# A helical minibinder against a Caulobacter monooxygenase

We begin with a 79-residue minibinder that rests three helices against its target, an antibiotic biosynthesis monooxygenase from an unclassified Caulobacter.

Starting design: MPLTRAEINERLYELNEELQDAEDRGSSSPEILELLAEWVALQIDHKGAGMSPEDKAKLMRAEARLFRDAAASAAEDQQ

Target: METRVAIQAAFAPLPGQEAQVETVLRRMVGFTRAEPGCRRYDLFRTEAGFLLHEVYDDQAALEAHRAAGYFADYRRDIVPLLAWPITVTALAPLDAAAGNAAVDGVFGG

All the structures and binding effects here are predicted by a model, and none is an experimental result.

The binder's first helix meets a target helix carrying Arg75, Arg76, Val79 and Pro80, and reaches the loop beyond it. The second and third helices gather around that loop, at target Ala83, Trp84 and Pro85. Each round makes replacements in the best design so far, which we call the parent sequence, and is judged against it.

## Round 1: Trp39Phe

Binder Trp39, in the second helix, lies against target Val79, Leu82, Ala83, Trp84 and Pro85, and hydrogen-bonds to the Ala83 backbone. Changing it to phenylalanine is expected to help, and we keep the replacement.

Phe39 gives up the hydrogen bond but still covers target Val79, Trp84 and Pro85, while binder Leu12 now reaches target Pro80. The smaller ring probably settles more easily into this nonpolar patch.

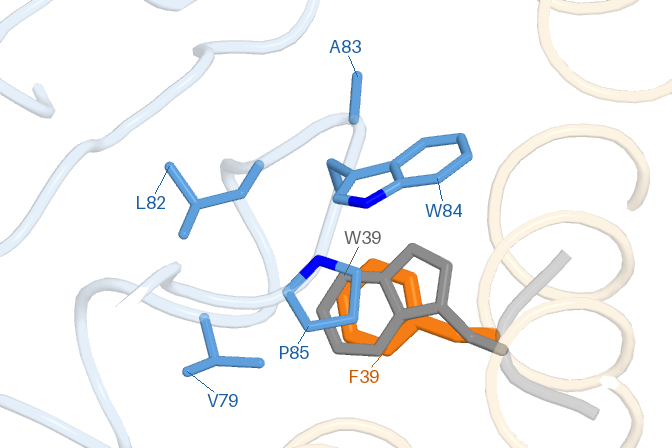
Trp39Phe, with the old side chain in gray, the new one in orange, and target Val79, Leu82, Ala83, Trp84 and Pro85 in blue. Only one of the repeated predictions is pictured each time, with dashes for its possible hydrogen bonds; some don't hold up in repeat predictions, and the text doesn't count them.

## Round 2: Gln20Asn/Gln43Leu

Gln20, in the binder's first helix, hydrogen-bonds to target Arg75; Gln43, in the second, bonds to the target backbone at Pro80 and Leu82. Together these replacements are expected to help, and both enter the parent sequence.

Asn20 keeps its bond and adds another to the backbone of target Ile86, and Leu43 rests on target Ala83. Binder Asp24 pairs with target Arg66, though some packing elsewhere is lost. Either the new polar contacts or the nonpolar leucine could be responsible.

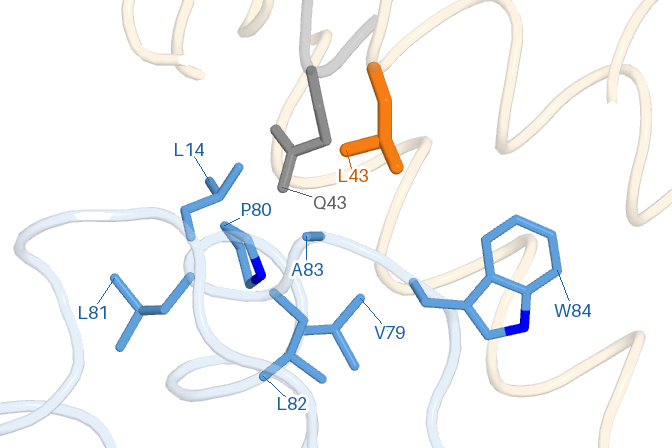
Gln43Leu beside target Leu14 and the stretch from Val79 to Trp84.

## Round 3: Asn9Gln/Leu36Met

Binder Asn9, in the first helix, touches target Pro80, and Leu36, in the second, covers target Trp84 and Pro85. Lengthening both is expected to hurt, so we set this pair aside.

Gln9 still meets its proline, but Met36 holds only Trp84, while binder Leu43 picks up target Leu14. More flexible side chains may cost more to hold still, though we cannot say which matters.

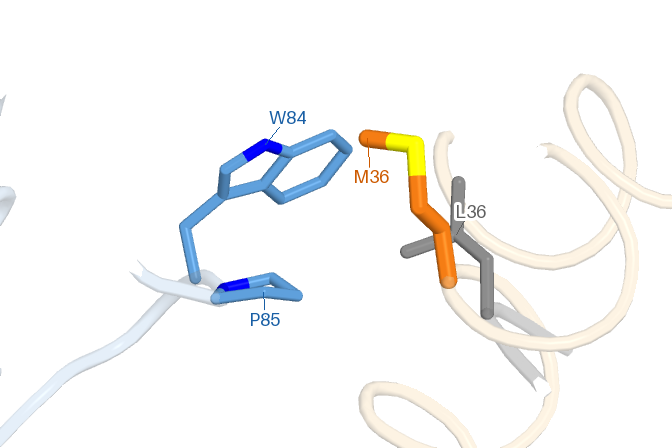
Leu36Met next to target Trp84 and Pro85.

## Round 4: Asn20Gln/Leu36Gln

Binder Asn20, bonded to target Arg75 and the Ile86 backbone, returns to glutamine, and binder Leu36, over target Trp84 and Pro85, becomes glutamine too. This combination is expected to help, and it becomes the parent sequence.

Yet Gln20 only grazes Arg75, and Gln36 touches Trp84 alone. Binder Leu66 comes onto target Trp84, while binder Lys47 leaves target Leu14. These contacts do not readily explain the gain.

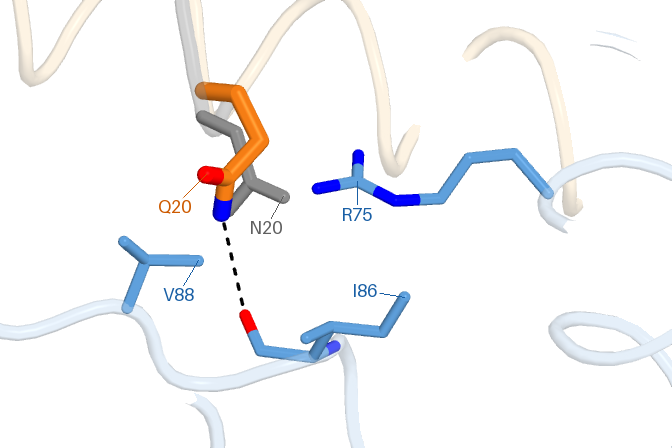
Asn20Gln with target Arg75, Ile86 and Val88.

## Round 5: Asp55Asn/Leu66Lys

Now consider the binder's third helix, where Asp55 brushes target Pro15 and Leu66 leans on target Trp84. The two replacements are expected to hurt, and neither is kept.

Asn55 sits more firmly on Pro15, Lys66 still reaches Trp84, and packing increases around target Leu14 and Pro80. Both replacements make the binder more positive, which may be unwelcome near the target's arginines.

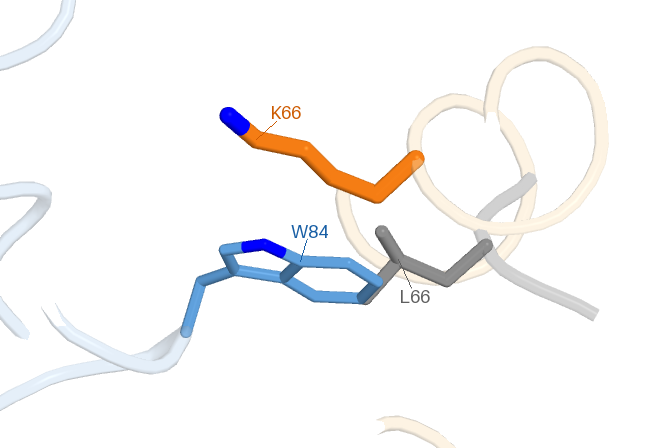
Leu66Lys at target Trp84, with the old binder overlaid on the new pose.

## Round 6: Lys47Ser/Leu66Lys

Binder Lys47, in the second helix, hydrogen-bonds to the backbone of target Pro80. It becomes serine, while binder Leu66, on target Trp84, becomes lysine. This is expected to hurt badly, and the parent sequence stands.

Lys66 keeps its contact, but Ser47 has no lasting hold on the target. Serine is probably too short to reach the backbone, and extra packing from binder Leu43 and Leu59 does not rescue the pair.

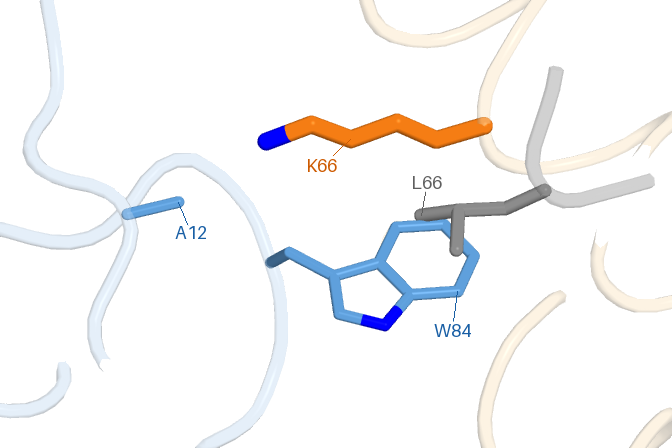
Leu66Lys with target Ala12 and Trp84, the old binder superimposed on the new pose.

## Round 7: Glu10Asp/Phe39Tyr

Glu10, in the binder's first helix, forms a salt bridge with target Arg76, and binder Phe39 covers target Val79, Trp84 and Pro85. Shortening one and adding a hydroxyl to the other is expected to hurt a great deal, so both are dropped.

Asp10 scarcely reaches Arg76. Tyr39 retains the packing and bonds to the Val79 backbone. The cost could lie in the lost salt bridge, in burying a hydroxyl, or in both.

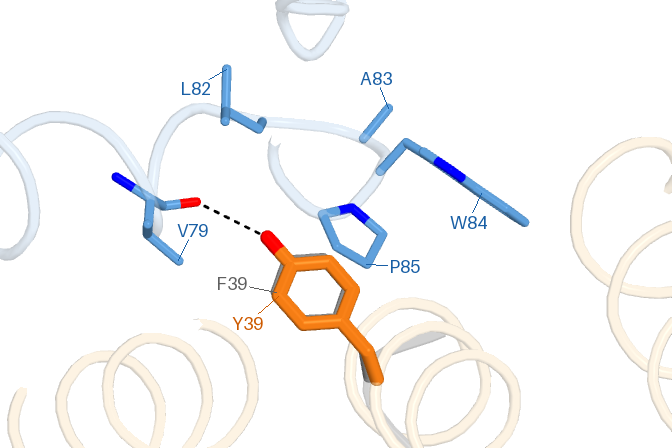
Phe39Tyr among target Val79, Leu82, Ala83, Trp84 and Pro85.

## Round 8: Gln36Leu/Lys47Ala

Binder Gln36 touches target Trp84, and binder Lys47 holds the backbone of target Pro80. With leucine and alanine in their places, the change is expected to hurt severely, and we discard it.

Leu36 regains target Pro85, but Ala47 loses touch with the target. Both rounds that remove Lys47 fare very poorly, which suggests that its hydrogen bond matters, although neither tests it alone.

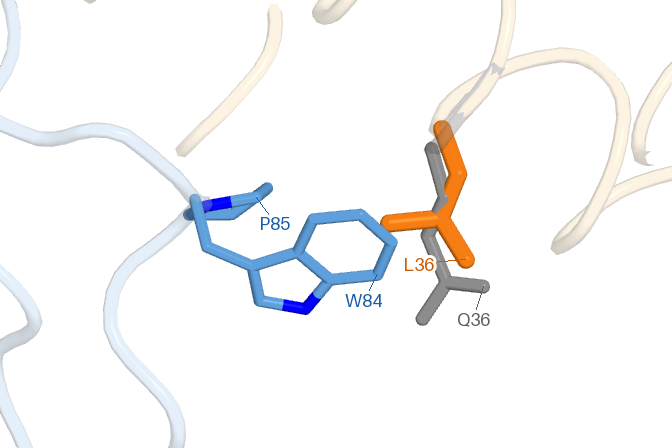
Gln36Leu against target Trp84 and Pro85.

## Round 9: Met51Val

Met51 sits in the binder loop between the second and third helices, just skimming target Leu14. Valine here is expected to hurt, so methionine stays.

Val51 makes no persistent target contact. Perhaps even that light touch is useful, or perhaps a side chain branched near the backbone suits the loop poorly.

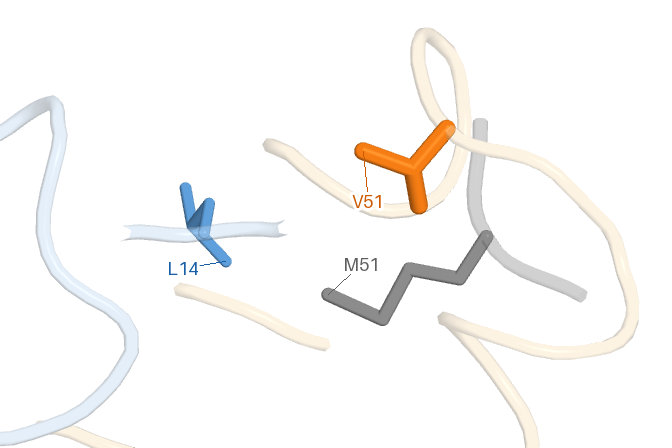
Met51Val near target Leu14.

## Round 10: Phe39Val

We return to binder Phe39, whose ring spans target Val79, Trp84 and Pro85. Cutting it down to valine is expected to hurt greatly, and the ring remains.

Val39 reaches only Pro85. Binder Asn16 and Gln36 also lose their packing against target Ile86 and Trp84, respectively, and new contacts elsewhere do not compensate. Valine seems too small for a space that phenylalanine fits better than tryptophan.

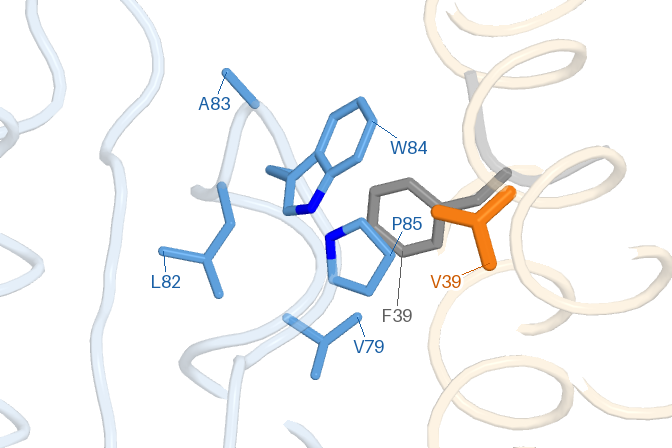
Phe39Val facing target Val79, Leu82, Ala83, Trp84 and Pro85.

## Round 11: Leu19Ile/Phe67Leu

Leu19, in the binder's first helix, rests on target Pro85; Phe67, in the third, has no regular contact with the target. These replacements are expected to help, and we carry both forward.

Ile19 stays on Pro85, and binder Leu43 gains target Leu14. Reshaping these nonpolar side chains may adjust how the helices sit together, but we cannot credit either one separately.

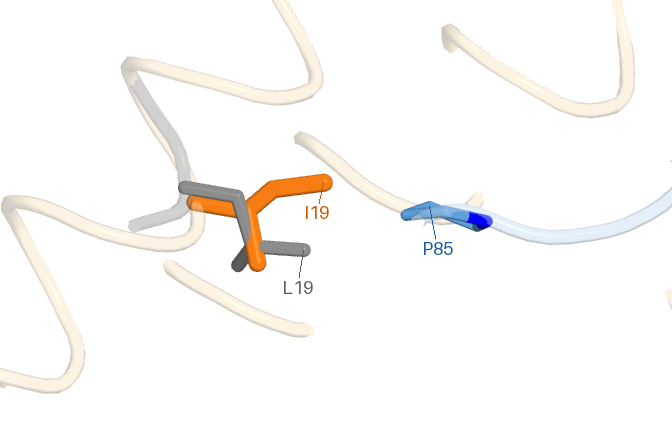
Leu19Ile beside target Pro85.

## Round 12: Glu17Asp/Met51Ala

Binder Glu17, in the first helix, makes a salt bridge with target Arg75, and binder Met51 lightly touches target Leu14. Shortening both is expected to hurt substantially, so the parent sequence is unchanged.

Asp17 preserves the bridge, whereas Ala51 falls out of contact. The shorter acid may pair under strain, or the loop may miss its methionine, as round 9 suggests.

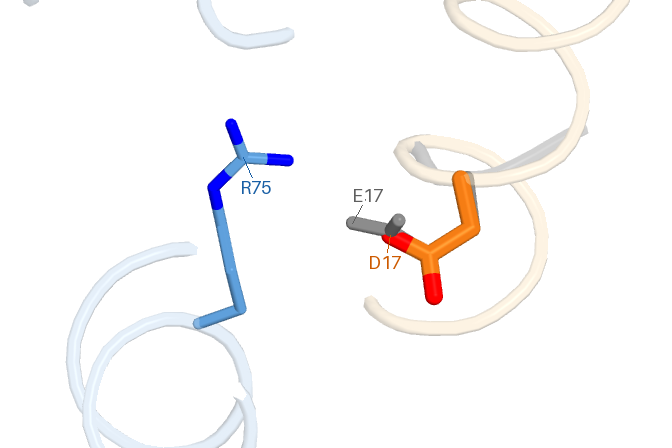
Glu17Asp with target Arg75.

## Round 13: Asp24Glu/Leu66Lys

In this parent sequence, Asp24 of the first helix has no stable partner on the target, while binder Leu66 lies on target Trp84. The pair of replacements is expected to hurt and is not adopted.

Glu24 forms a salt bridge with the target's Arg66, and the binder's Lys66 remains on Trp84. Binder Leu59 and Leu67 add packing too, so lost contact is an unlikely explanation; the charge beside Trp84 is a candidate.

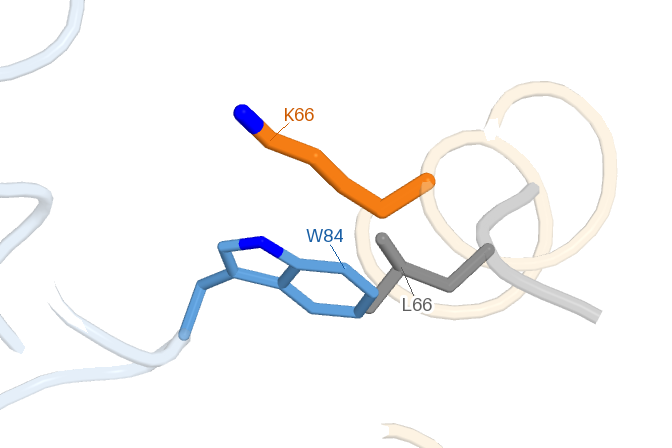
Leu66Lys and target Trp84, with the old binder placed over the new pose.

## Round 14: Glu63Val/Leu66Lys

Glu63, in the binder's third helix, does not consistently touch the target; a turn away, Leu66 contacts target Trp84. Replacing both is expected to make little difference, and we stay with the parent sequence.

Val63 brushes target Ala83 and Trp84, and Lys66 keeps Trp84. Binder Leu59 gains target Leu14, Pro15 and Ala83, while binder Leu12 leaves target Pro80. Gains and losses may simply cancel.

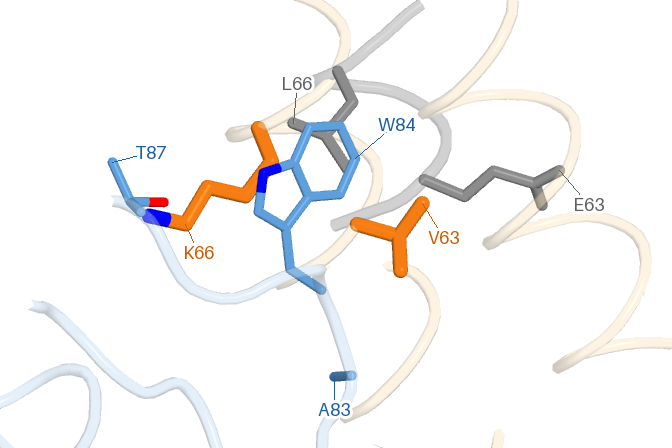
Glu63Val/Leu66Lys near target Ala83, Trp84 and Thr87, with the old binder overlaid on the new pose.

## Round 15: Asp55Asn/Leu66Lys

We apply this pair to the present parent sequence, in which Asp55 sits against target Pro15 and Leu66 against target Trp84. Once more it is expected to hurt, and we leave it behind.

Both new side chains keep those partners. Binder Leu59 and Glu63 add packing, but binder Leu12 loses target Pro80. The added positive charge is again a possible cause.

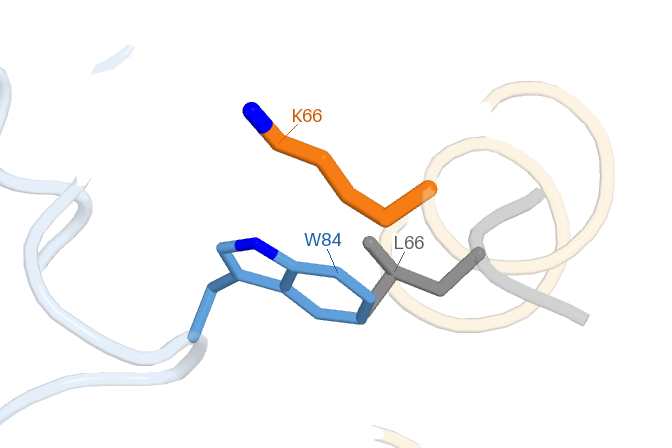
Leu66Lys beside target Trp84, the old binder aligned onto the new pose.

## Round 16: Leu66Lys

Here the only replacement is at binder Leu66, the neighbor of target Trp84. On its own, lysine is expected to hurt, so we retain leucine.

Lys66 still touches the ring. Binder Asp24 bridges to target Arg66 and binder Leu59 gains packing, while binder Leu12 slips off target Pro80. Lysine's hydrocarbon stem can lie along tryptophan, but its flexibility and charged tip probably make it a poorer cover than leucine. In hindsight, Val63 may offset that cost in round 14.

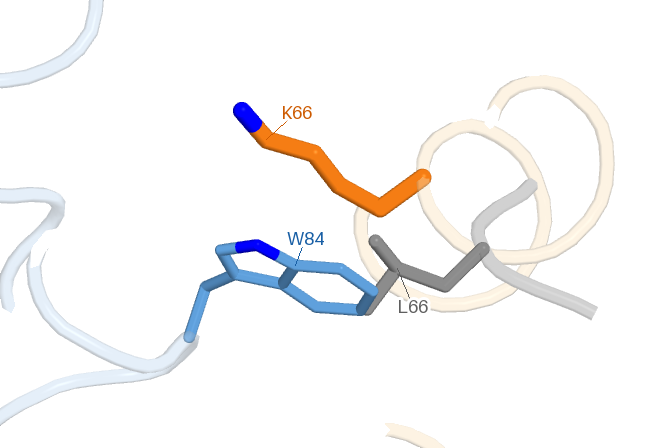
Leu66Lys against target Trp84, with the old binder superimposed on the new pose.

## Round 17: Tyr13Phe/Leu66Lys

Tyr13, in the binder's first helix, lies along target Arg75 and Arg76. It loses its hydroxyl as binder Leu66, on target Trp84, turns to lysine. The combination is expected to hurt, and we pass over it.

Both positions keep their partners, while target Leu14 exchanges binder Leu43 for Leu59. Lys66 could account for the outcome, so the hydroxyl's value remains open.

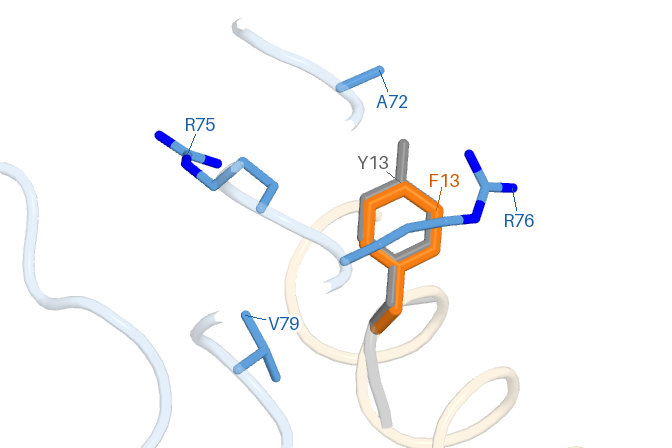
Tyr13Phe among target Ala72, Arg75, Arg76 and Val79.

## Round 18: Asp24Glu

Binder Asp24, with no settled target contact, grows by one carbon. This is expected neither to help nor to hurt appreciably, and the parent sequence holds.

Glu24 bridges to target Arg66, and binder Gln20 trades packing against target Val88 for a hydrogen bond to target Arg75. Water may compete well enough that these polar contacts bring little net benefit.

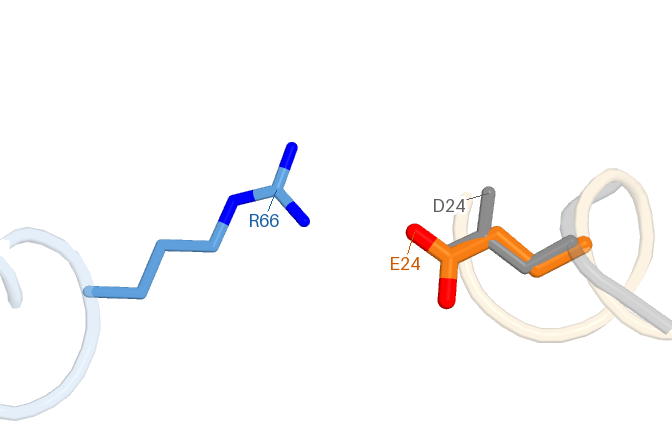
Asp24Glu with target Arg66.

## What this target wants from a binder

The best design comes from round 11. It carries Leu19Ile/Leu36Gln/Trp39Phe/Gln43Leu/Phe67Leu, is predicted to be far better than the start, and has a confidently modelled interface.

Final design: MPLTRAEINERLYELNEEIQDAEDRGSSSPEILELQAEFVALLIDHKGAGMSPEDKAKLMRAEARLLRDAAASAAEDQQ

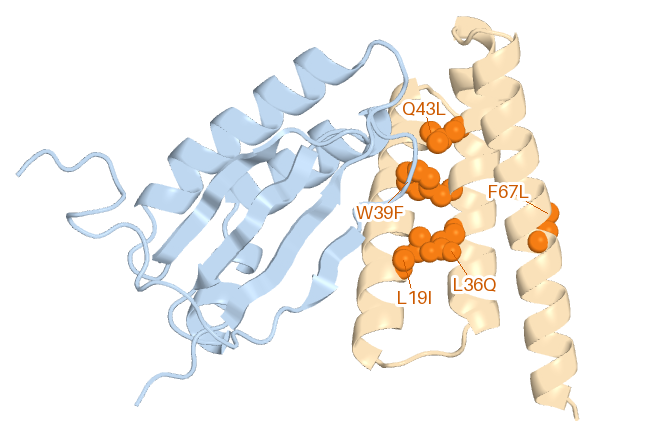
The whole final complex, with the target in pale blue, the binder in pale orange, and side chains that differ from the start as orange spheres.

The predictions favor a well-fitted, largely nonpolar cover for target Val79, Trp84 and Pro85. The clearest preferences are phenylalanine at binder position 39 and leucine over lysine at 66. Around them, binder Ile19 meets target Pro85, binder Gln36 and Val40 meet target Trp84, and binder Leu43 meets target Leu14 and Ala83, though none of these is tested alone.

At the edges, the favored designs keep long side chains: binder Glu10 and Glu17 for target Arg76 and Arg75, binder Lys47 for the backbone of target Pro80, and Met51 in the binder loop. Except for methionine, that evidence comes from paired replacements. Binder Tyr13 also lies along those arginines, and binder Asn16 bonds to the backbone of target Ile86.

The predictions argue against shrinking position 39 to valine, placing lysine beside target Trp84, or shortening those long side chains. They also give no automatic reward for an extra hydrogen bond or salt bridge; what they appear to favor is a side chain whose size, reach and polarity suit its place.